A tryptophan juts from a helix of the target, a DUF6894 domain-containing protein from Methylobacteriaceae, offering its broad ring to a binder. Along the same helix, hydrophobic side chains mingle with glutamates.

Target sequence: MPRYFFDTHDGEFHRDDEGSEQADFEAARKEAMIFLPEVARWEIPKDGDHRSFSVFVRDESGAIVYTGTLTYSGLRLTSAG

The binder is a nanobody (VHH), which starts as: DVQLVESGGGLVQAGGSLRLSCAASGFTLTKYNMYWGRQAPGKGREWVSGILIPAGRLAYAKSVKGRFTISRDNAKNTLYLQMNNLKPEDTALYYCARSKYYDDDRTYWGQGTQVTVSS

A model of the two together, with the target as the first chain:
């Protein structure tokens, strides 16, 4: 099976040197799409009103073949306009 | 066929440490999000920590971050939780669990291992 690498950025960059085997590109894309909401579920309630989580999917050649970003922005609405 | 067996619990004084193990069989541990959860007497389950695939991102509940460390040994198909600076409020039955987004109705749980922290 082809190997894909899932580098992440959530304020700090993290390189995936191990990688994981995926059936094809669509399988790797789906894993990235599933990963981001799960990270957000753990992290958004802890800190701040602005969080951004990115994943960069690399193939064995080292090329980035897919990227996804999930962004949360919250704003308190008060009479203080 | 899927089996999760926790061990390493016990009685420990506040400030002490324990290391929990979860031996997995019937599946490859790296193919699933793996979690530690806990349930104190008379309370619901809460998630404590997780390893999120495929990137292997570590996640922690706010109450344990900095004190607990999740890890895995893929060759032994075993999940670990190193618990340091334990507090009486950490007293609970600790479970490992596997889950995946498509199979969220089929979360598999172990039997649990008791951790009791005395003051």
């Amino acid at each position: 099976m082809p190997r894909y690498f899932f580098d992440t950025h959530d304020g700090e960059f993290h390189r995936d040197d191990e990688g994981s085997e995926q059936a094809d590109f669509e399988a790797a894309r789906k894993e990235a799409m599933i990963f981001l909401p799960e990270v957000a579920r753990w992290e958004i309630p802890k800190d701040g009103d602005h969080r951004s989580f990115s994943v960069f999917v690399r193939d064995e050649s080292g090329a980035i073949v897919y990227t996804g970003t999930l962004t949360y922005s919250g704003l308190r609405l008060t009479s203080a306009g | 066929d899927v089996q999760l067996v926790e061990s390493g619990g016990g009685l420990v004084q506040a400030g002490g440490s324990l290391r929990l193990s979860c031996a997995a069989s019937g599946f490859t541990l790296t193919k699933y999000n793996m979690y530690w959860g806990r349930q104190a007497p008379g309370k619901g389950r809460e998630w404590v920590s997780g390893i999120l695939i495929p990137a292997g991102r570590l996640a922690y509940a706010k109450s344990v971050k900095g004190r607990f460390t999740i890890s895995r040994d893929n060759a032994k198909n075993t999940l670990y939780l190193q618990m340091n600076n334990l507090k009486p409020e950490d007293t609970a039955l600790y479970y490992c669990a596997r889950s995946k987004y498509y199979d969220d109705d089929r979360t598999y749980w172990g039997q649990g291992t008791q951790v009791t922290v005395s003051s």

Numbering runs sequentially along each chain and follows no antibody scheme. Every structure and every shift in binding described here comes from computation, with nothing measured. Each trial is compared with the baseline, the best design so far.

## Trial 1: Position 59

Problem: Binder Ala59, in CDR2, rests against that tryptophan, target Trp42. What does Ala59Asp do?

Solution: The variant is far inferior by the score, and the model finds no reliable pose for it. A carboxylate probably pays heavily for shedding water beside an aromatic ring. Alanine stays.

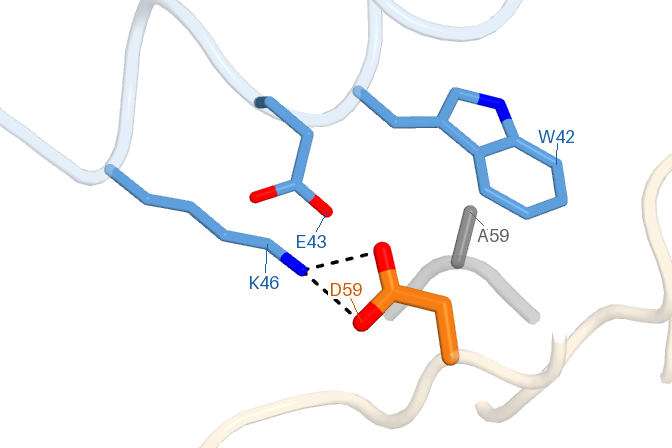
Ala59Asp, with the old side chain in gray, the new one in orange, and target Trp42, Glu43 and Lys46 in blue. Only one of the repeated predictions is pictured each time, with dashes for its possible hydrogen bonds; a bond that most other predictions lack is treated as absent in the text.

## Trial 2: Position 52

Problem: Leu52, in the binder's CDR2, nestles among target Phe35, Glu38, Val39 and Trp42. How does the similarly sized Leu52Asn fare?

Solution: It is expected to be a much weaker binder and cannot be placed with confidence. A polar amide seems a poor substitute for hydrocarbon on this largely greasy patch. The baseline holds.

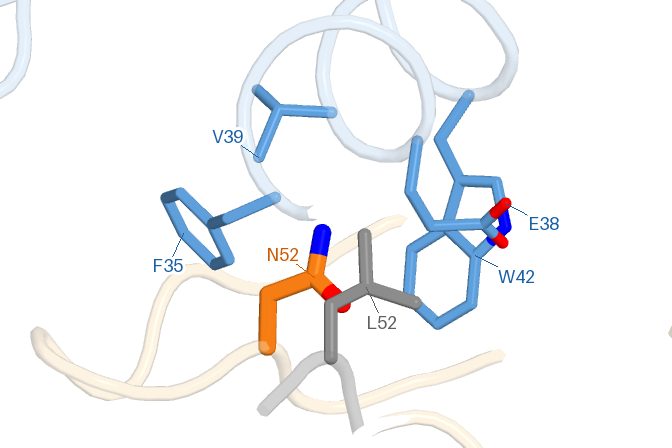
Leu52Asn beside target Phe35, Glu38, Val39 and Trp42.

## Trial 3: Positions 31 and 102

Problem: Binder Lys31 in CDR1 has no steady partner, while Tyr102 in CDR3 lies against target Lys30 and Ile34. What follows from Lys31His with Tyr102Trp?

Solution: By the model, the pair is far less likely to bind, and neither swap is kept. No dependable pose emerges. Lost charge or added bulk could be responsible, but this trial cannot separate them.

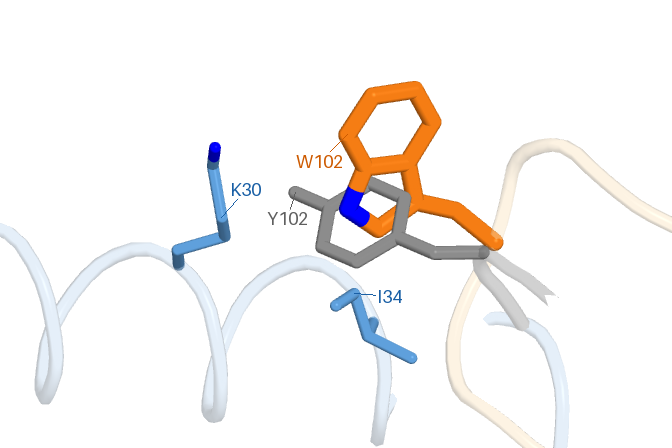
Tyr102Trp, laid onto the earlier design's pose, near target Lys30 and Ile34.

## Trial 4: Position 100

Problem: Lys100, in the binder's CDR3, forms a salt bridge with target Glu31. What happens with Lys100Pro?

Solution: The design is inferior by the score, and its placement is uncertain. Proline removes the charge and constrains the backbone, either of which might unsettle the loop. Lysine remains.

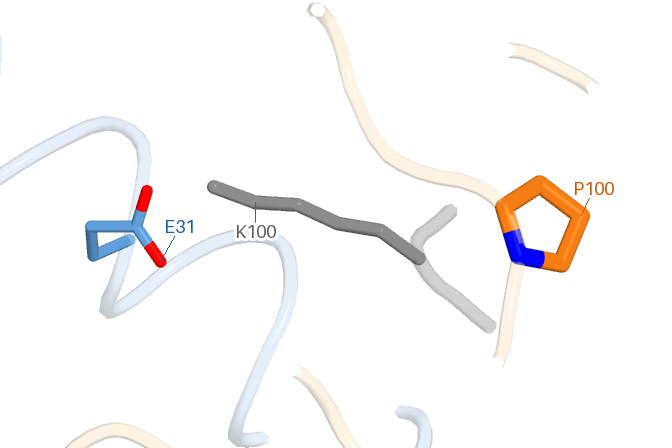
Lys100Pro with target Glu31.

## Trial 5: Position 33

Problem: Binder Asn33, in CDR1, only grazes target Glu38. Does Asn33Lys, a positive charge near that acid, help or hurt?

Solution: A much weaker binder is expected, so the swap is dropped. The model settles on no convincing complex. Perhaps lysine is too long for the space, since opposite charges help only when the geometry lets them meet.

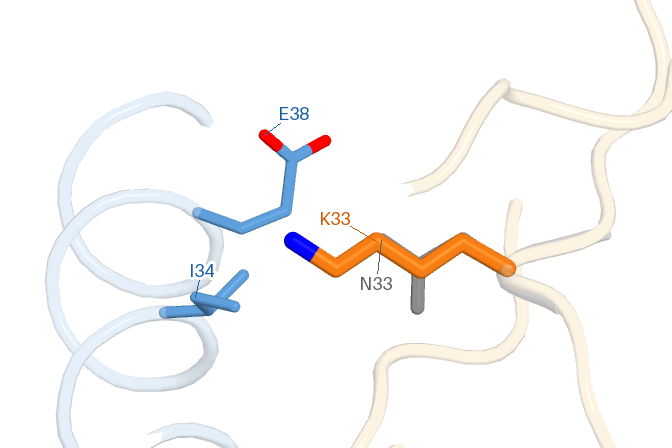
Asn33Lys, overlaid on the earlier design's pose, with target Ile34 and Glu38.

## Trial 6: Position 31

Problem: Binder Lys31 makes no lasting contact with the target. What comes of Lys31Arg?

Solution: The two designs are about level by the score, and the baseline stands. Arginine finds no steady partner either. Trading one positive side chain for another at the fringe presumably changes little.

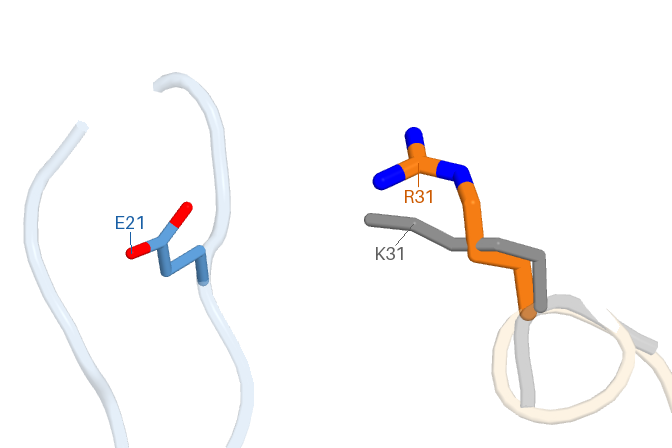
Lys31Arg with target Glu21.

## Trial 7: Position 102

Problem: Binder Tyr102 leans on target Lys30 and Ile34. What does Tyr102Trp do alone?

Solution: It is less likely to bind, by the model, and is set aside. With no trustworthy pose, a poor fit of the larger ring is only a guess. The loss is smaller than in trial 3, suggesting that Lys31His adds a cost there.

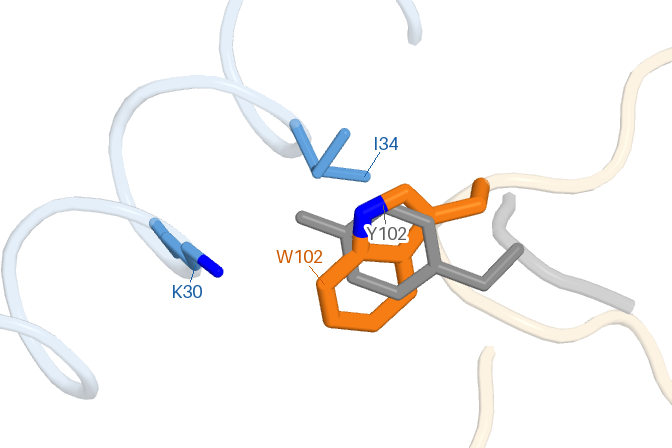
Tyr102Trp beside target Lys30 and Ile34.

## Trial 8: Position 52

Problem: Binder Leu52 touches target Glu38 and Val39 and the rings of Phe35 and Trp42. How does Leu52His, with a ring of its own, compare?

Solution: By the score it is far inferior, and no clear pose results. As with asparagine, polarity where the target offers mostly carbon is a likely cause, and the flat shape may also fit badly. Leucine stays.

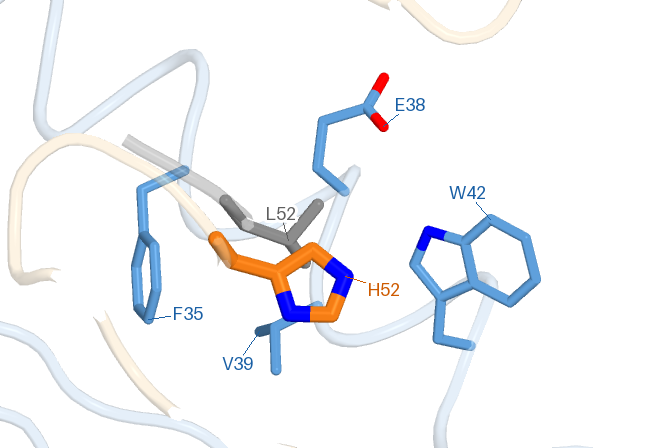
Leu52His among target Phe35, Glu38, Val39 and Trp42.

## Trial 9: Positions 57 and 101

Problem: Binder Arg57 in CDR2 forms salt bridges with target Asp10 and Glu43 and lies across Phe35 and Val39. Binder Tyr101 in CDR3 meets target Ile34. What do Arg57Ser and Tyr101Asn do together?

Solution: The variant is expected to be a far weaker binder and is discarded. It has no reliable pose. Both side chains shrink, plausibly giving up packing as well as charge pairing, though the share of each swap is unknown.

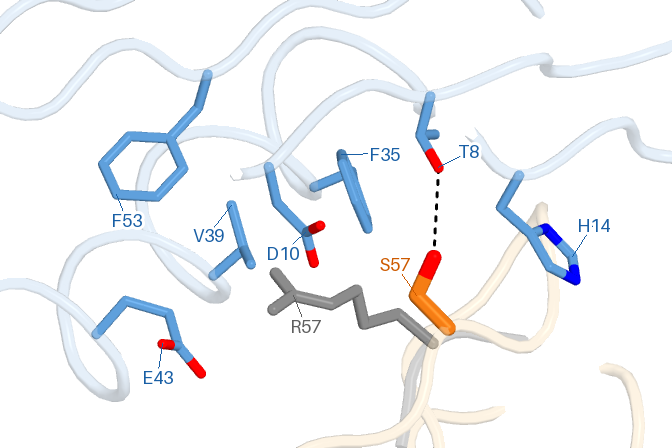
Arg57Ser with target residues including Asp10, Phe35, Val39 and Glu43.

## Trial 10: Positions 53 and 54

Problem: In the binder's CDR2, Ile53 brushes target Glu31 and Phe35, while binder Pro54 sits against both and against target Phe6. What is the effect of Ile53Gln with Pro54Arg?

Solution: Binding becomes far less likely, by the model, which cannot position the variant confidently. A long, charged arginine may be unsuited to proline's aromatic niche, but the glutamine could also contribute. Neither is retained.

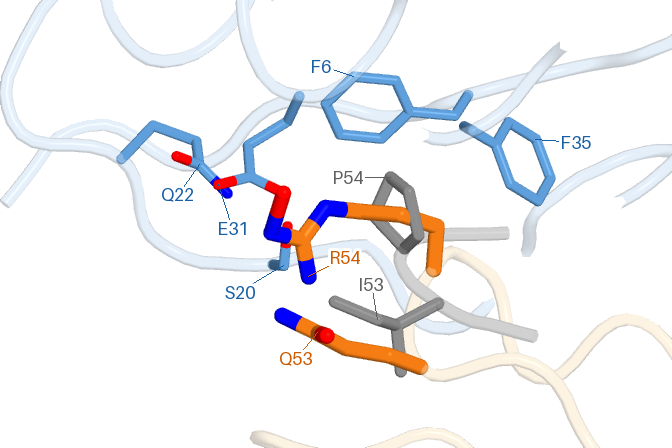
Ile53Gln and Pro54Arg near target Phe6, Gln22, Glu31 and Phe35.

## Trial 11: Position 35

Problem: Binder Tyr35, in CDR1, hydrogen-bonds to target Glu38 and presses against Trp42. Where does Tyr35Lys leave the design?

Solution: It is far inferior by the score, with no settled pose. Lysine could in principle pair with the acid, but it probably cannot replace a ring and a well-placed hydroxyl at once. Tyrosine remains.

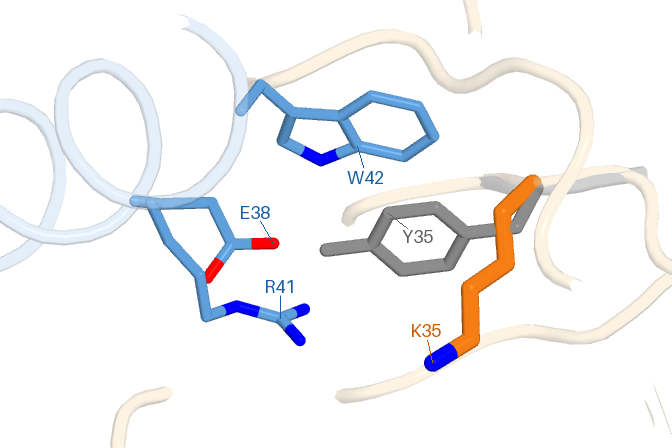
Tyr35Lys, set onto the earlier design's pose, with target Glu38, Arg41 and Trp42.

## Trial 12: Positions 54 and 55

Problem: Binder Pro54 contacts target Phe6, Glu31 and Phe35, and binder Ala55 also meets that Phe35. What happens when Pro54Trp and Ala55Tyr bring in two aromatics?

Solution: The expectation is a much weaker binder, and the baseline is unchanged. No credible complex forms in the model. The rings may overcrowd the site, or the loop may lose its shape without proline.

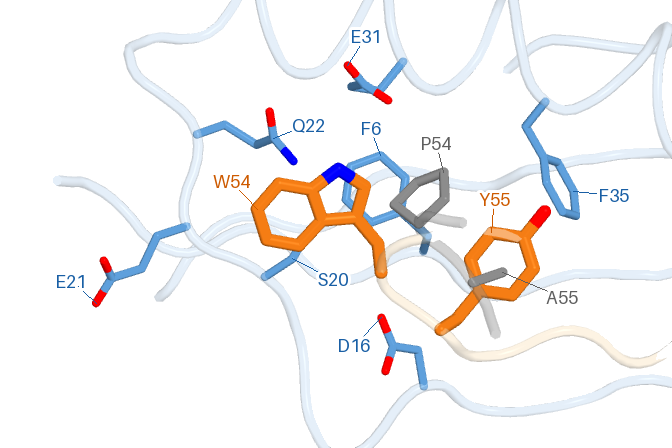
Pro54Trp and Ala55Tyr, laid onto the earlier design's pose, near target Phe6, Asp16, Glu31 and Phe35.

## Trial 13: Position 59

Problem: Binder Ala59 offers a single methyl group to target Trp42. How does Ala59Val fare?

Solution: It is superior by the score and becomes the baseline. Valine keeps the contact with target Trp42, although binder Tyr101 loses touch with target Ile34. Given the aspartate result, the likely gain is more nonpolar surface against the ring.

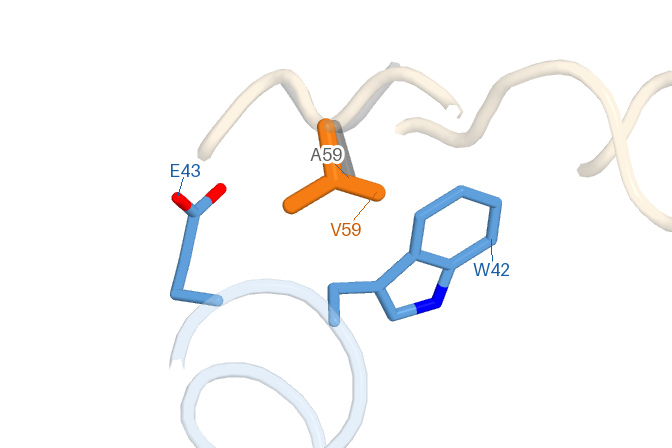
Ala59Val beside target Trp42 and Glu43.

## Trial 14: Positions 52 and 53

Problem: Binder Leu52 now contacts target Phe35, Glu38 and Val39, and binder Ile53 skims target Glu31 and Phe35. What do Leu52Ile and Ile53Tyr bring?

Solution: This design is expected to be a stronger binder, and both swaps join the baseline. Ile52 keeps the same three partners, while Tyr53 hydrogen-bonds to target Gln22 and lies against Glu31. Binder Tyr101 regains target Ile34. The tyrosine's reach is a plausible explanation, but neither swap is tested alone here.

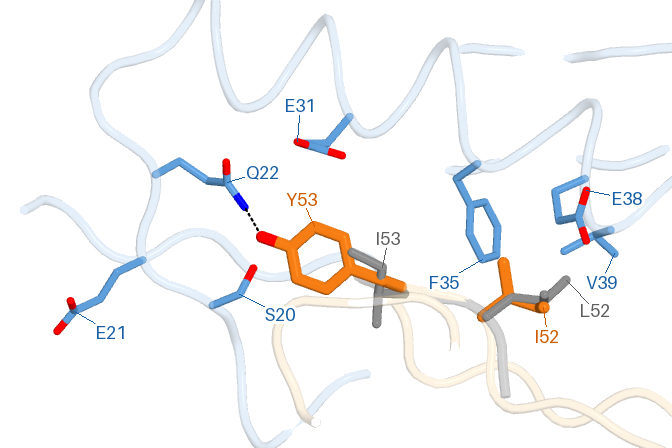
Leu52Ile and Ile53Tyr with target Gln22, Glu31, Phe35, Glu38 and Val39.

## Trial 15: Position 53

Problem: Binder Tyr53 engages target Gln22 and Glu31. What does Tyr53Leu change?

Solution: The variant is less likely to bind, by the model, so tyrosine stays. Leucine merely grazes target Phe35, and a hydrogen bond from binder framework Asn74 to target Glu18 also disappears. Like isoleucine, leucine apparently lacks the length and polar tip to engage this edge of the site.

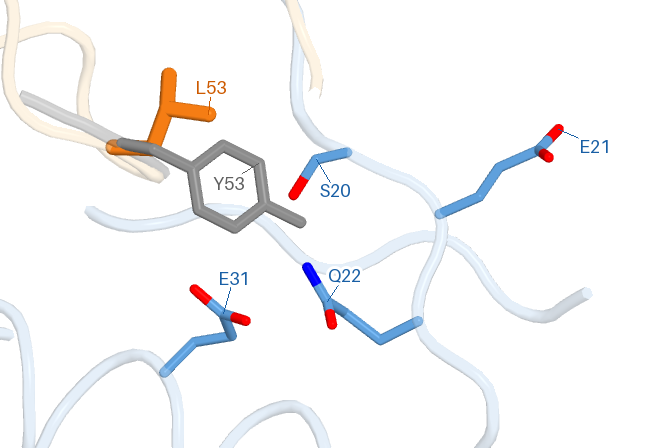
Tyr53Leu near target Ser20, Glu21, Gln22 and Glu31.

## Trial 16: Position 57

Problem: In this baseline, binder Arg57 has a salt bridge to target Asp10 and covers Phe35 and Val39. What results from Arg57Tyr?

Solution: By the model, it is more likely to bind, and it becomes the baseline. Tyr57 hydrogen-bonds to target Asp10 and fits against Thr8, Asp10, His14, Phe35 and Val39, while binder Ile52 loses its contact with target Val39. Broader packing with a hydrogen bond seems to outweigh the salt bridge.

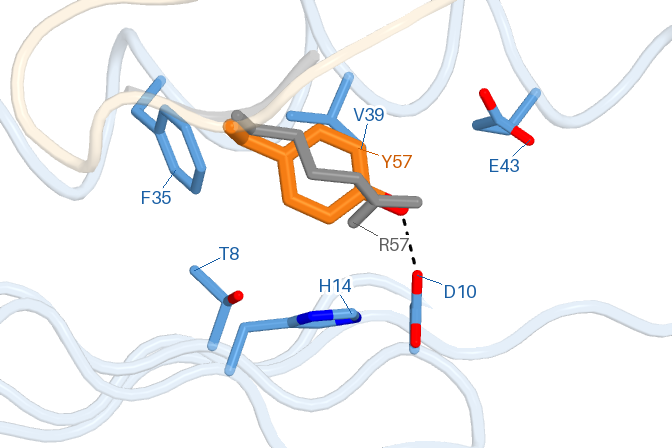
Arg57Tyr among target Thr8, Asp10, His14, Phe35 and Val39.

## Trial 17: Positions 55 and 57

Problem: Binder Ala55 touches target Phe6 and Phe35, and binder Tyr57 spans target Thr8, Asp10, His14, Phe35 and Val39. How do Ala55Gly and Tyr57Lys perform together?

Solution: The pair is inferior by the score and is not kept. Gly55 scarcely reaches the target. Lys57 forms a salt bridge with target Asp10 and retains tyrosine's other partners except Thr8, and binder Ile52 recovers target Val39. Losing the methyl, the ring or both probably thins the packing.

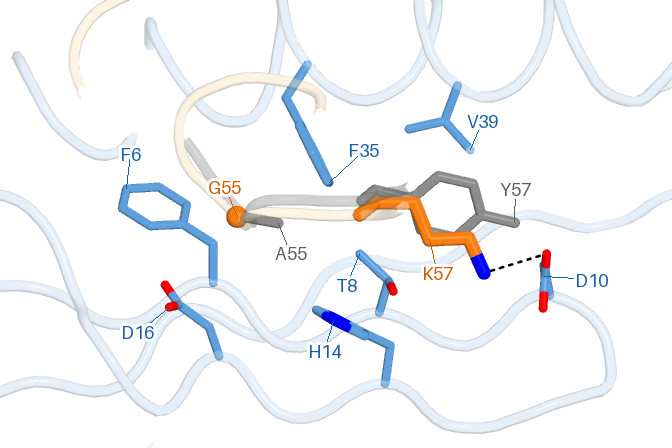
Ala55Gly and Tyr57Lys with target Phe6, Thr8, Asp10, His14, Phe35 and Val39.

## Trial 18: Position 55

Problem: The methyl of binder Ala55 tucks against target Phe6 and Phe35. What does Ala55Leu do?

Solution: A far weaker binder is expected, and alanine stays. Leucine meets target Asp16 and Phe35 but not Phe6. Binder Pro54 parts from target Glu31, binder Tyr57 from target His14, and binder Arg72 loses its salt bridge to target Glu18. The extra bulk appears to lever other residues out of place.

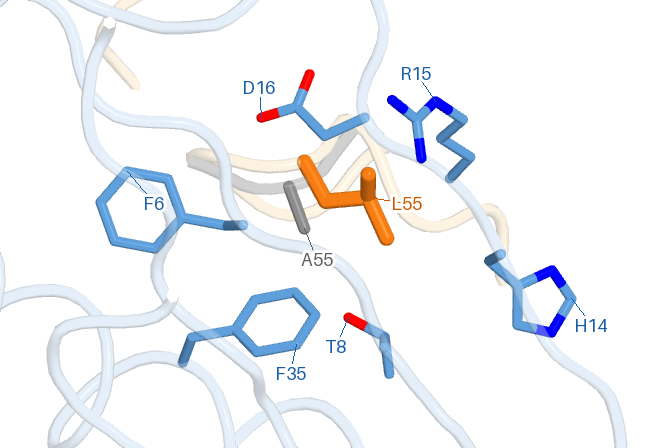
Ala55Leu near target Phe6, His14, Asp16 and Phe35.

## What this target wants

The best design is that of trial 16, carrying Leu52Ile, Ile53Tyr, Arg57Tyr and Ala59Val. It is far superior to the start by the score, and its interface is predicted with confidence.

Final sequence: DVQLVESGGGLVQAGGSLRLSCAASGFTLTKYNMYWGRQAPGKGREWVSGIIYPAGYLVYAKSVKGRFTISRDNAKNTLYLQMNNLKPEDTALYYCARSKYYDDDRTYWGQGTQVTVSS

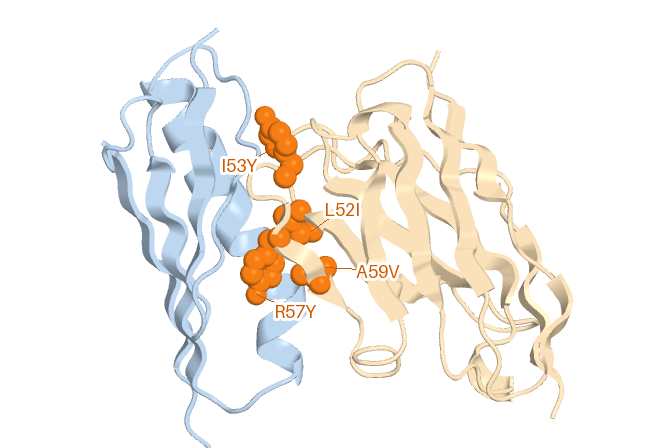
The whole final complex, with the target pale blue, the binder pale orange and the side chains that differ from the start as orange spheres.

The predictions favor a binder that covers the target's hydrophobic helix face, chiefly with CDR2. Target Trp42 is met by binder Tyr35, framework Trp47 and a small hydrophobic residue at 59, preferably valine. Around target Phe35, the favored binder residues are an aliphatic side chain at 52, compact Pro54 and Ala55, and tyrosine at 57.

Tyrosines seem suited to the places where greasy surface meets polar groups: binder Tyr35, Tyr53 and Tyr57 pack against the target while hydrogen-bonding to its Glu38, Gln22 and Asp10, respectively. At the rim, binder Arg72 and Asn74 hold target Glu18, the backbone of binder Tyr60 bonds to target Lys46, and binder Tyr101 covers target Ile34.

The predictions disfavor polar residues at binder position 52, aspartate at 59, lysine at 33 or 35, and bulk at 55. Proline at 100 and tryptophan at 102 also set the starting design back, although neither position is among the final contacts. Acidic as this site is, the model favors close fit and well-placed hydrogen bonds over added positive charge.